Mutating a nanobody against a PilT domain protein

The starting design is a nanobody (VHH) with no reliably predicted position on its target, a PilT protein domain protein from Bacillota. Nothing here is measured in a lab: structures and effects alike are computer predictions.

Target: MTIADFLKVYKKIGFDTNIFIAVFAQEPIGARVLPIIDAVGNKETHEIWTSVLAFSECSVRPYREANWNALDQVKLMFQMPNLTAYHIDEEIAEEAAKLRAAYNVKMPDALIAATAIVKGADVLLTNDYELSAIREISVVRLDELCQ

Starting nanobody: QVQLVESGGGLVQAGGSLRLSCAASGRTSEIKVVGWFRQAPGKEREIVGAILWKSGATYYADSVRGRVTISRDYAQNTVYLQMNSLKPEDTAVYYCAALGRYLLLPLRDAELYDYWGQGTQVTVSS

Computed backbone of the complex, before any changes:
């Protein structure tokens, strides 16, 4: 699937934490995220939906290293137009429990996937192979997208 | 087109404060990011900081962090640079610049900015 085809099919895109990390860490695969960010923040034709947990996970290393420039970059990402970081409420927590019970995924992954499911995202984008087992939402791995 | 006009520059004593303004006009709905840059004599232009137009989220260069604040007045299409505890090393021409695109990285790269003001001189005396 090309990135262009992905963007034609999916409009409300759930982001797993490792997608953000791929961009911040400048991983080679992170380049595949840049057209998606452009569609969301510049063209405003798409949306990113994620969890406040992803903000927390992205912020750990910047705080640990006292790298305030890196922390500012995380904050800028999470303030991008058409990006929403949802709070974790009881409905999302209950869905996460169901996902963990059914698929044996770790609780942070379950909470992020549950956020996408409960809020009604069209797809969950991830680098985690284990999340592909989830059937309640379309799951696409970043390594399955070609340019 | 977007037009940017800086004001508020001048002479100030070391330890003092100064507020610069950047008034945007024209197609201001195109603006996604506003950055403040400065150029000291004999040096390359460097970022001071930036602000996301809609959200007000800010970025600051390490050299000025803790001494400057960027804010905006969304209704007036104006961005401010508040500078405190000024030092002679802060003497420069200060420019505001605007991006019509959202770019996470690198906000510090002046070549990425689409629109520029003419600059305002800030001189800090000892």
């Amino acid at each position: 699937m090309t990135i262009a085809d992905f963007l034609k099919v999916y409009k409300k895109i759930g982001f797993d934490t490792n997608i953000f990390i791929a961009v911040f860490a400048q991983e080679p695969i992170g380049a595949r995220v840049l057209p998606i960010i452009d569609a969301v923040g510049n063209k405003e034709t798409h949306e990113i939906w994620t969890s406040v947990l992803a903000f927390s996970e992205c912020s750990v290393r910047p705080y640990r290293e006292a790298n305030w420039n890196a922390l500012d970059q995380v904050k800028l990402m999470f303030q991008m137009p058409n990006l929403t970081a949802y709070h974790i409420d009881e409905e999302i927590a209950e869905e996460a429990a169901k996902l963990r019970a059914a698929y044996n995924v770790k609780m942070p992954d379950a909470l992020i996937a549950a956020t996408a499911i409960v809020k009604g995202a069209d797809v969950l984008l991830t680098n985690d192979y284990e999340l592909s087992a989830i059937r309640e939402i379309s799951v696409v791995r970043l390594d399955e997208l070609c340019q | 087109q977007v037009q940017l006009v800086e004001s508020g520059g001048g002479l100030v004593q070391a330890g003092g404060s100064l507020r610069l303004s950047c008034a945007a006009s024209g197609r201001t709905s195109e603006i996604k990011v506003v950055g403040w840059f400065r150029q000291a004599p004999g040096k390359e232009r460097e970022i001071v900081g930036a602000i996301l137009w809609k959200s007000g989220a800010t970025y600051y260069a390490d050299s000025v962090r803790g001494r400057v604040t960027i804010s905006r007045d969304y209704a007036q299409n104006t961005v401010y640079l508040q500078m405190n505890s000024l030092k002679p090393e802060d003497t420069a021409v200060y420019y505001c610049a605007a991006l019509g695109r959202y770019l996470l990285l690198p906000l510090r790269d002046a070549e990425l900015y689409d629109y520029w003001g003419q600059g305002t001189q800030v001189t800090v005396s000892s």

Numbering is sequential along each chain rather than by antibody convention, and residues are the nanobody's unless assigned to the target.

Round 1. What does L52N+A57G+Y59H do to the starting design, in which these CDR2 residues have no established partners?

Prediction: The effect is negative. The nanobody's placement remains uncertain, so contacts cannot explain why.

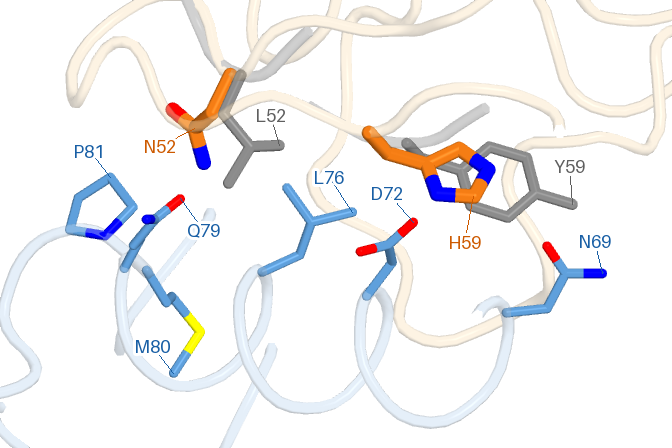
Y59H and L52N (old side chains gray, new orange) with target Asn69, Asp72, Leu76 and Gln79 (blue). Only one of the repeated predictions is pictured each time, with dashes for its possible hydrogen bonds; the text follows the consensus of the predictions, so the two can differ.

Round 2. How does the starting design fare with L52F+K54H+R101K, spanning CDR2 and CDR3?

Prediction: Predicted binding is reduced, again without a dependable interface to interpret.

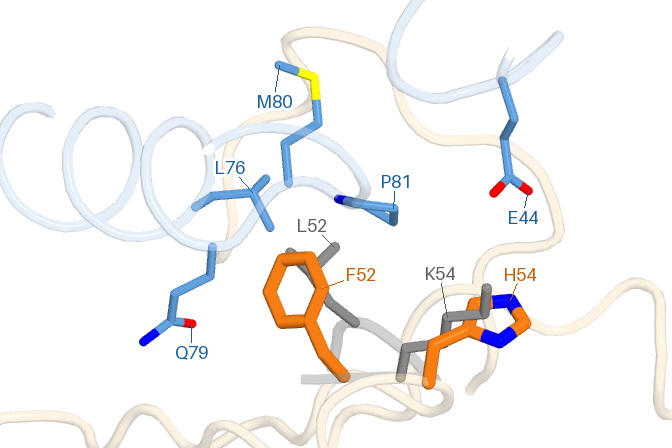
L52F and K54H with target Glu44, Leu76 and Gln79.

Round 3. What follows from K32Y+L105F, which puts aromatic rings into CDR1 and CDR3?

Prediction: Predicted affinity falls, and the pose stays unresolved.

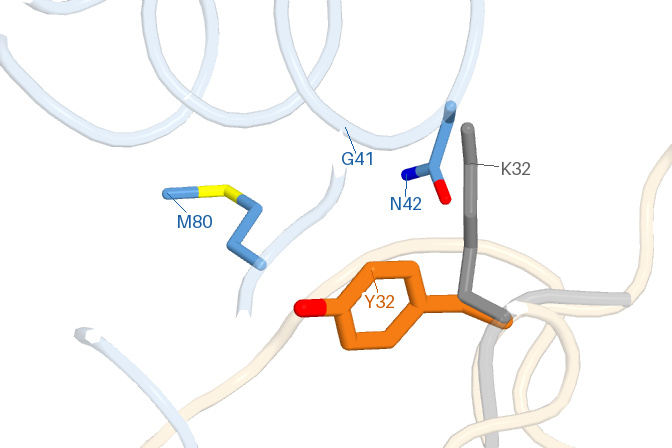
K32Y with target Gly41, Asn42 and Met80, the old binder overlaid on the new pose.

Round 4. What about Y59R+Y102D+L107S, which makes CDR2 and CDR3 more polar?

Prediction: The effect is negative, with no trustworthy contacts. The starting design remains the running best.

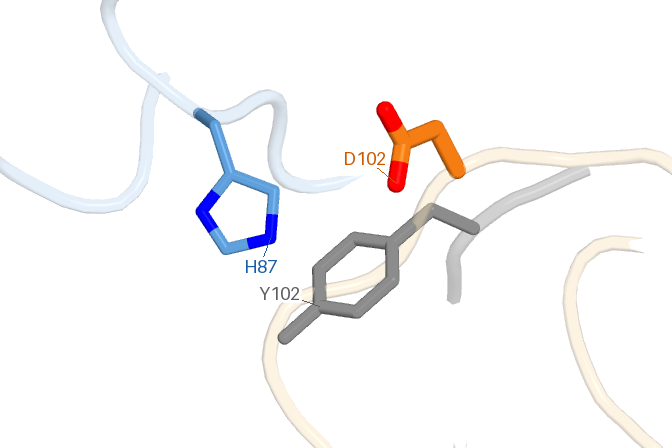
Y102D with target His87, the old binder overlaid on the new pose.

Round 5. Neither Ser55 in CDR2 nor Leu104 in CDR3 has a defined partner. What does S55A+L104F do?

Prediction: The modelled interface improves, giving a new running best with a definite pose. Ala55 rests against target Gln79, and Phe104 against the target's helical residues Val23, Phe24 and Met77. The ring plausibly anchors the nanobody on this hydrophobic patch, though either mutation may contribute.

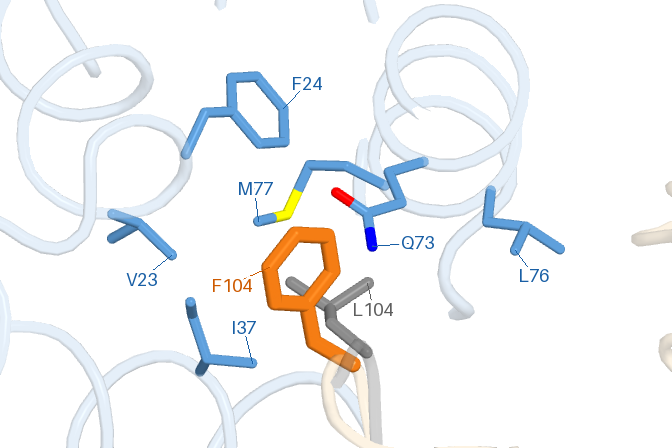
L104F with target Val23, Phe24 and Met77.

Round 6. Leu52 lies against target Leu76 and Gln79. What happens with L52N+A55S+F104L, which makes it polar and reverses the previous pair?

Prediction: Predicted affinity falls sharply, and the pose becomes uncertain. All three mutations shed nonpolar surface, a likely cause.

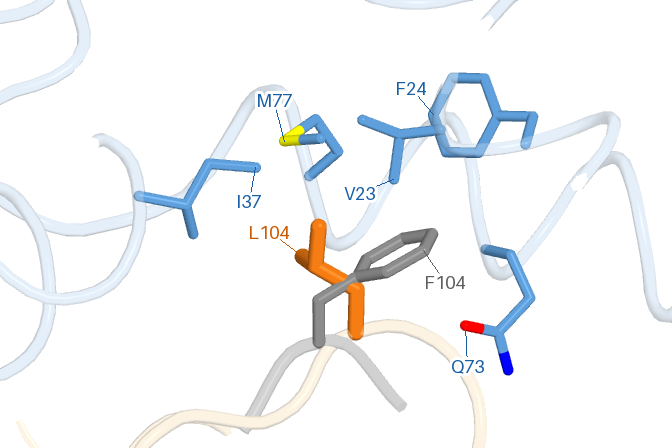
F104L with target Val23, Phe24 and Met77.

Round 7. In CDR3, Leu107 contacts target Leu76, and Arg108 grazes target Asn69. What comes of L107V+R108Q?

Prediction: The effect is positive, and both mutations join the running best. Val107 still reaches target Leu76, Gln108 has no lasting partner, and Tyr59 loses its hydrogen bond to target Asn69. These contacts do not explain the gain.

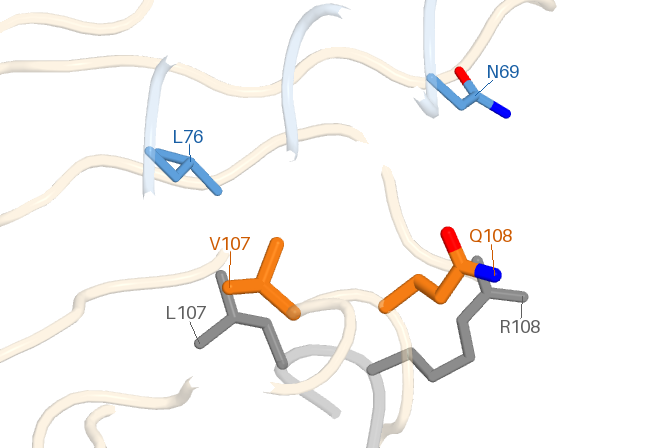
L107V and R108Q with target Asn69 and Leu76.

Round 8. Ala55 and Ala57 both meet target Gln79, Ala57 also meets target Leu76, and Leu105 brushes target Gln73. How does A55Y+A57L+L105Q fare?

Prediction: The modelled interface deteriorates badly, leaving no reliable pose. Bulkier CDR2 side chains may crowd the target helix, although the polar Gln105 could also be responsible.

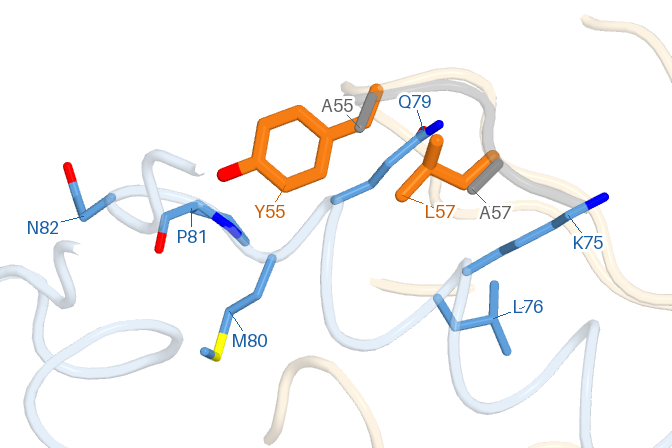
A57L and A55Y with target Lys75, Leu76 and Gln79, the variant overlaid on the earlier pose.

Round 9. Leu52 contacts target Leu76 and Gln79, Tyr59 contacts target Asn69 and Asp72, and Phe104 now sits on target Val23, Leu34 and Ile37. What does L52F+Y59S+F104W do?

Prediction: Predicted binding is greatly reduced, and the nanobody cannot be placed with confidence. The larger side chains may fit poorly, while serine cannot supply tyrosine's broad surface.

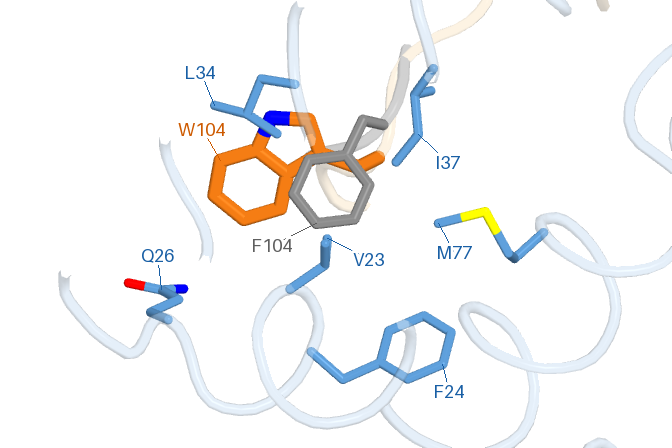
F104W with target Val23, Leu34 and Ile37.

Round 10. Gly56 in CDR2 and Gly100 in CDR3 make no consistent target contact. What is the effect of G56D+G100R?

Prediction: Predicted binding is essentially unchanged, so the running best stands. Asp56 makes a backbone hydrogen bond to target Gln79, and Arg100 finds no stable partner. An extra hydrogen bond need not mean a better design.

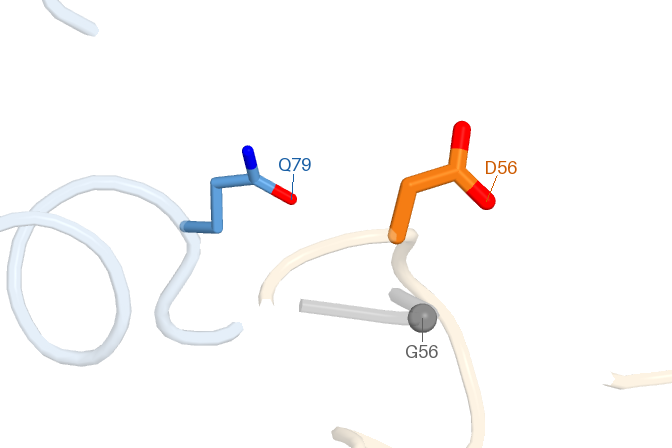
G56D with target Gln79.

Round 11. Tyr59 lies on target Asn69 and Asp72, and Arg101 skims target Asn42. Tyr102 touches target Met80 and hydrogen-bonds to the backbone of target Leu76 and Met77, while its own backbone bonds to target Asn42. What about Y59R+R101F+Y102F?

Prediction: The effect is strongly negative, with no settled pose. Phenylalanine lacks the hydroxyl that bonds to the target backbone, which may matter, but the other mutations could share the blame.

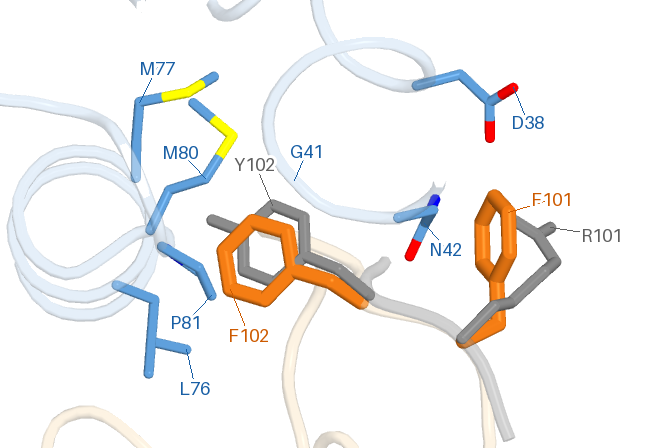
Y102F and R101F with target Asn42, Leu76, Met77 and Met80.

Round 12. Pro106 in CDR3 lightly touches target Gln73, while Gly56 and CDR3's Glu111 have no regular partners. How does G56D+P106L+E111G fare?

Prediction: Predicted affinity rises substantially, and this becomes the running best. None of the new residues holds a target contact. Elsewhere, Arg101 gains a salt bridge to target Asp38, Phe104 trades target Ile37 for Leu76, and Tyr102 meets target Gly41 but loses its hydrogen bonds to target Asn42 and Leu76. Removing a proline and adding a glycine may let CDR3 settle differently.

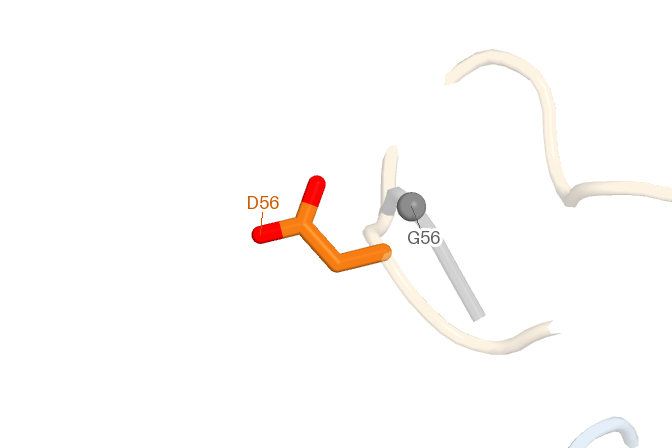
G56D, with no target residue near enough to draw.

Round 13. Tyr102 rests on target Gly41, Met80 and Pro81. Leu105 rests on target Val23, Phe24 and Gln26, its backbone bonding to target Gln73. What does Y102N+L105A do?

Prediction: The modelled interface deteriorates severely. Asn102 hydrogen-bonds to target Asp38 and Asn42, while Ala105 keeps the backbone bond but packs only against target Phe24. The new polar bonds probably cannot make up for two large side chains.

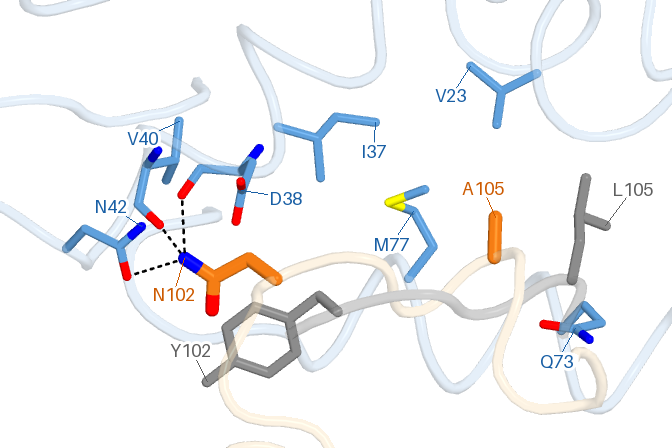
Y102N and L105A with target Val23, Asp38, Asn42 and Gln73.

Round 14. Ala55 just reaches target Gln79, and Phe104 presses on target Leu76, Met77 and Met80. What follows from A55L+F104L?

Prediction: Predicted binding is much reduced. Leu55 meets target Gln79 and Leu104 meets target Ile37 and Met77, but Leu105 loses its backbone bond to target Gln73. Losing the ring may shift CDR3, outweighing polar contacts gained by Lys32 and Tyr102.

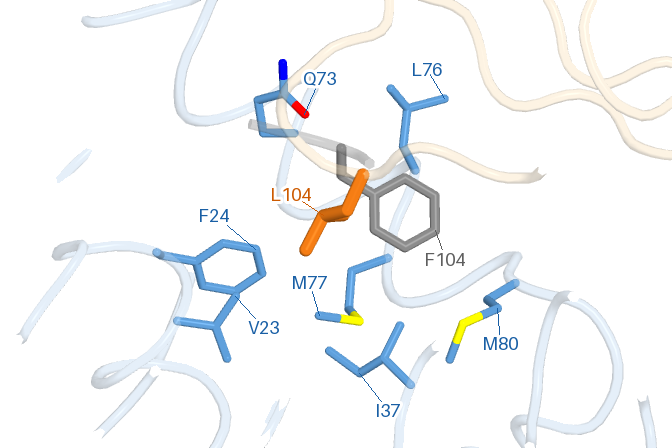
F104L with target Ile37, Leu76, Met77 and Met80.

Round 15. Val33 in CDR1 has no persistent contact, Leu52 leans on target Leu76 and Gln79, and Gly100 grazes target Asn42. What comes of V33I+L52G+G100R?

Prediction: Predicted binding is improved, and all three enter the running best. The new residues make little or no contact. However, Lys32 gains a salt bridge to target Glu44, and Ala55 and Asp56 engage target Gln79, while Arg101 loses its salt bridge. Trimming Leu52 perhaps lets CDR2 sit closer to the helix.

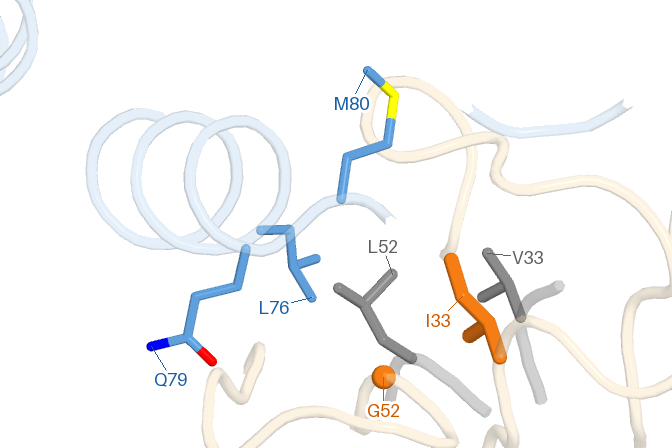
L52G and V33I with target Leu76, Gln79 and Met80.

Round 16. Gly52 and Val107 both brush target Leu76, while Phe104 nestles among target Val23, Phe24, Ile37, Leu76 and Met77. What does G52L+F104L+V107L do?

Prediction: Predicted affinity falls steeply. Leu52 regains its earlier contacts and Leu107 stays marginal, but Leu104 reaches only target Leu76 and Met77, and Tyr102 lets go of target Leu76. A poorly filled patch and restored bulk nearby may both contribute.

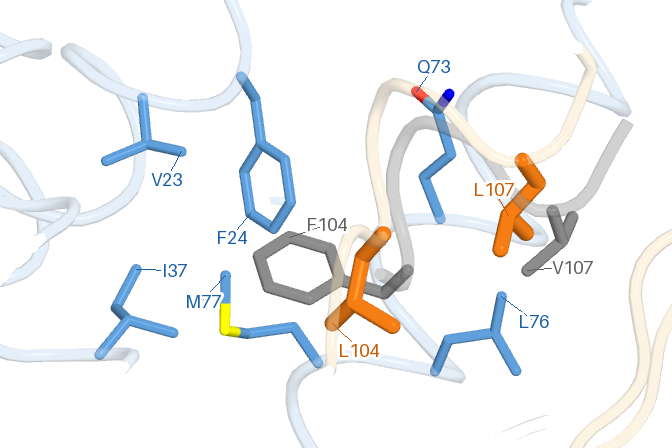
F104L and V107L with target Val23, Phe24, Leu76 and Met77.

Round 17. Phe104 occupies that same patch, and Leu105 contacts target Phe24 and Gln73. What if F104L+L105F moves the ring one position along?

Prediction: The effect is negative. Phe105 adds contact with target Val23, but Leu104 again reaches only target Leu76 and Met77. A neighbouring ring apparently cannot fully replace one at 104.

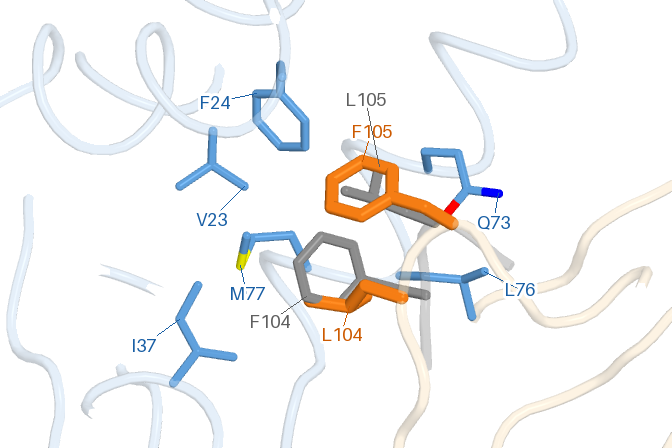
F104L and L105F with target Val23, Phe24, Gln73 and Met77.

The best design overall comes from round 15 and carries V33I+L52G+S55A+G56D+G100R+L104F+P106L+L107V+R108Q+E111G. Its modelled interface is confident and far better than that of the starting design.

Final nanobody: QVQLVESGGGLVQAGGSLRLSCAASGRTSEIKIVGWFRQAPGKEREIVGAIGWKADATYYADSVRGRVTISRDYAQNTVYLQMNSLKPEDTAVYYCAALRRYLFLLVQDAGLYDYWGQGTQVTVSS

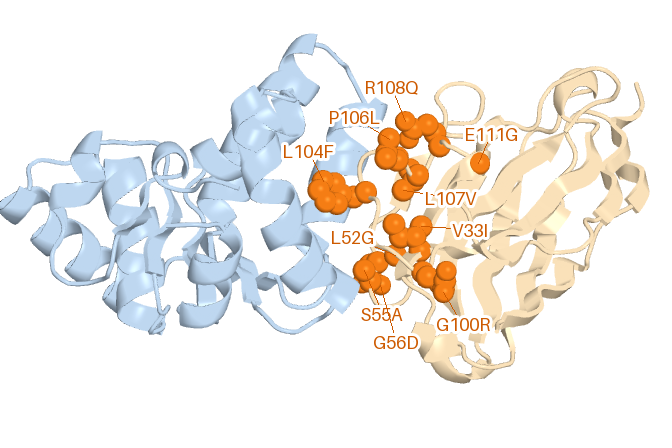
The final complex, with the target pale blue, the nanobody pale orange and side chains that differ from the start as orange spheres.

The predictions favor a CDR3 that covers the target's hydrophobic patch. Phenylalanine at 104 spans target Val23, Phe24, Ile37, Leu76 and Met77, and every variant replacing it fares worse, though always alongside other mutations. Tyr102 offers a ring to target Met80 and Pro81 and a hydroxyl to the backbone of target Leu76, while Leu105 lies against target Phe24 and Gln73.

In CDR2, they favor small residues at 52, 55 and 57 beside target Leu76 and Gln79, with Tyr59 along target Asn69, Asp72 and Gln73. Polar contacts complete the site: Lys32 pairs with target Glu44, and the framework's Arg65 and Tyr60 backbone engage target Asp72. The combinations to avoid are those that replace Phe104 or Tyr102, add bulk to the small CDR2 positions, or trade large packing side chains for small or polar ones.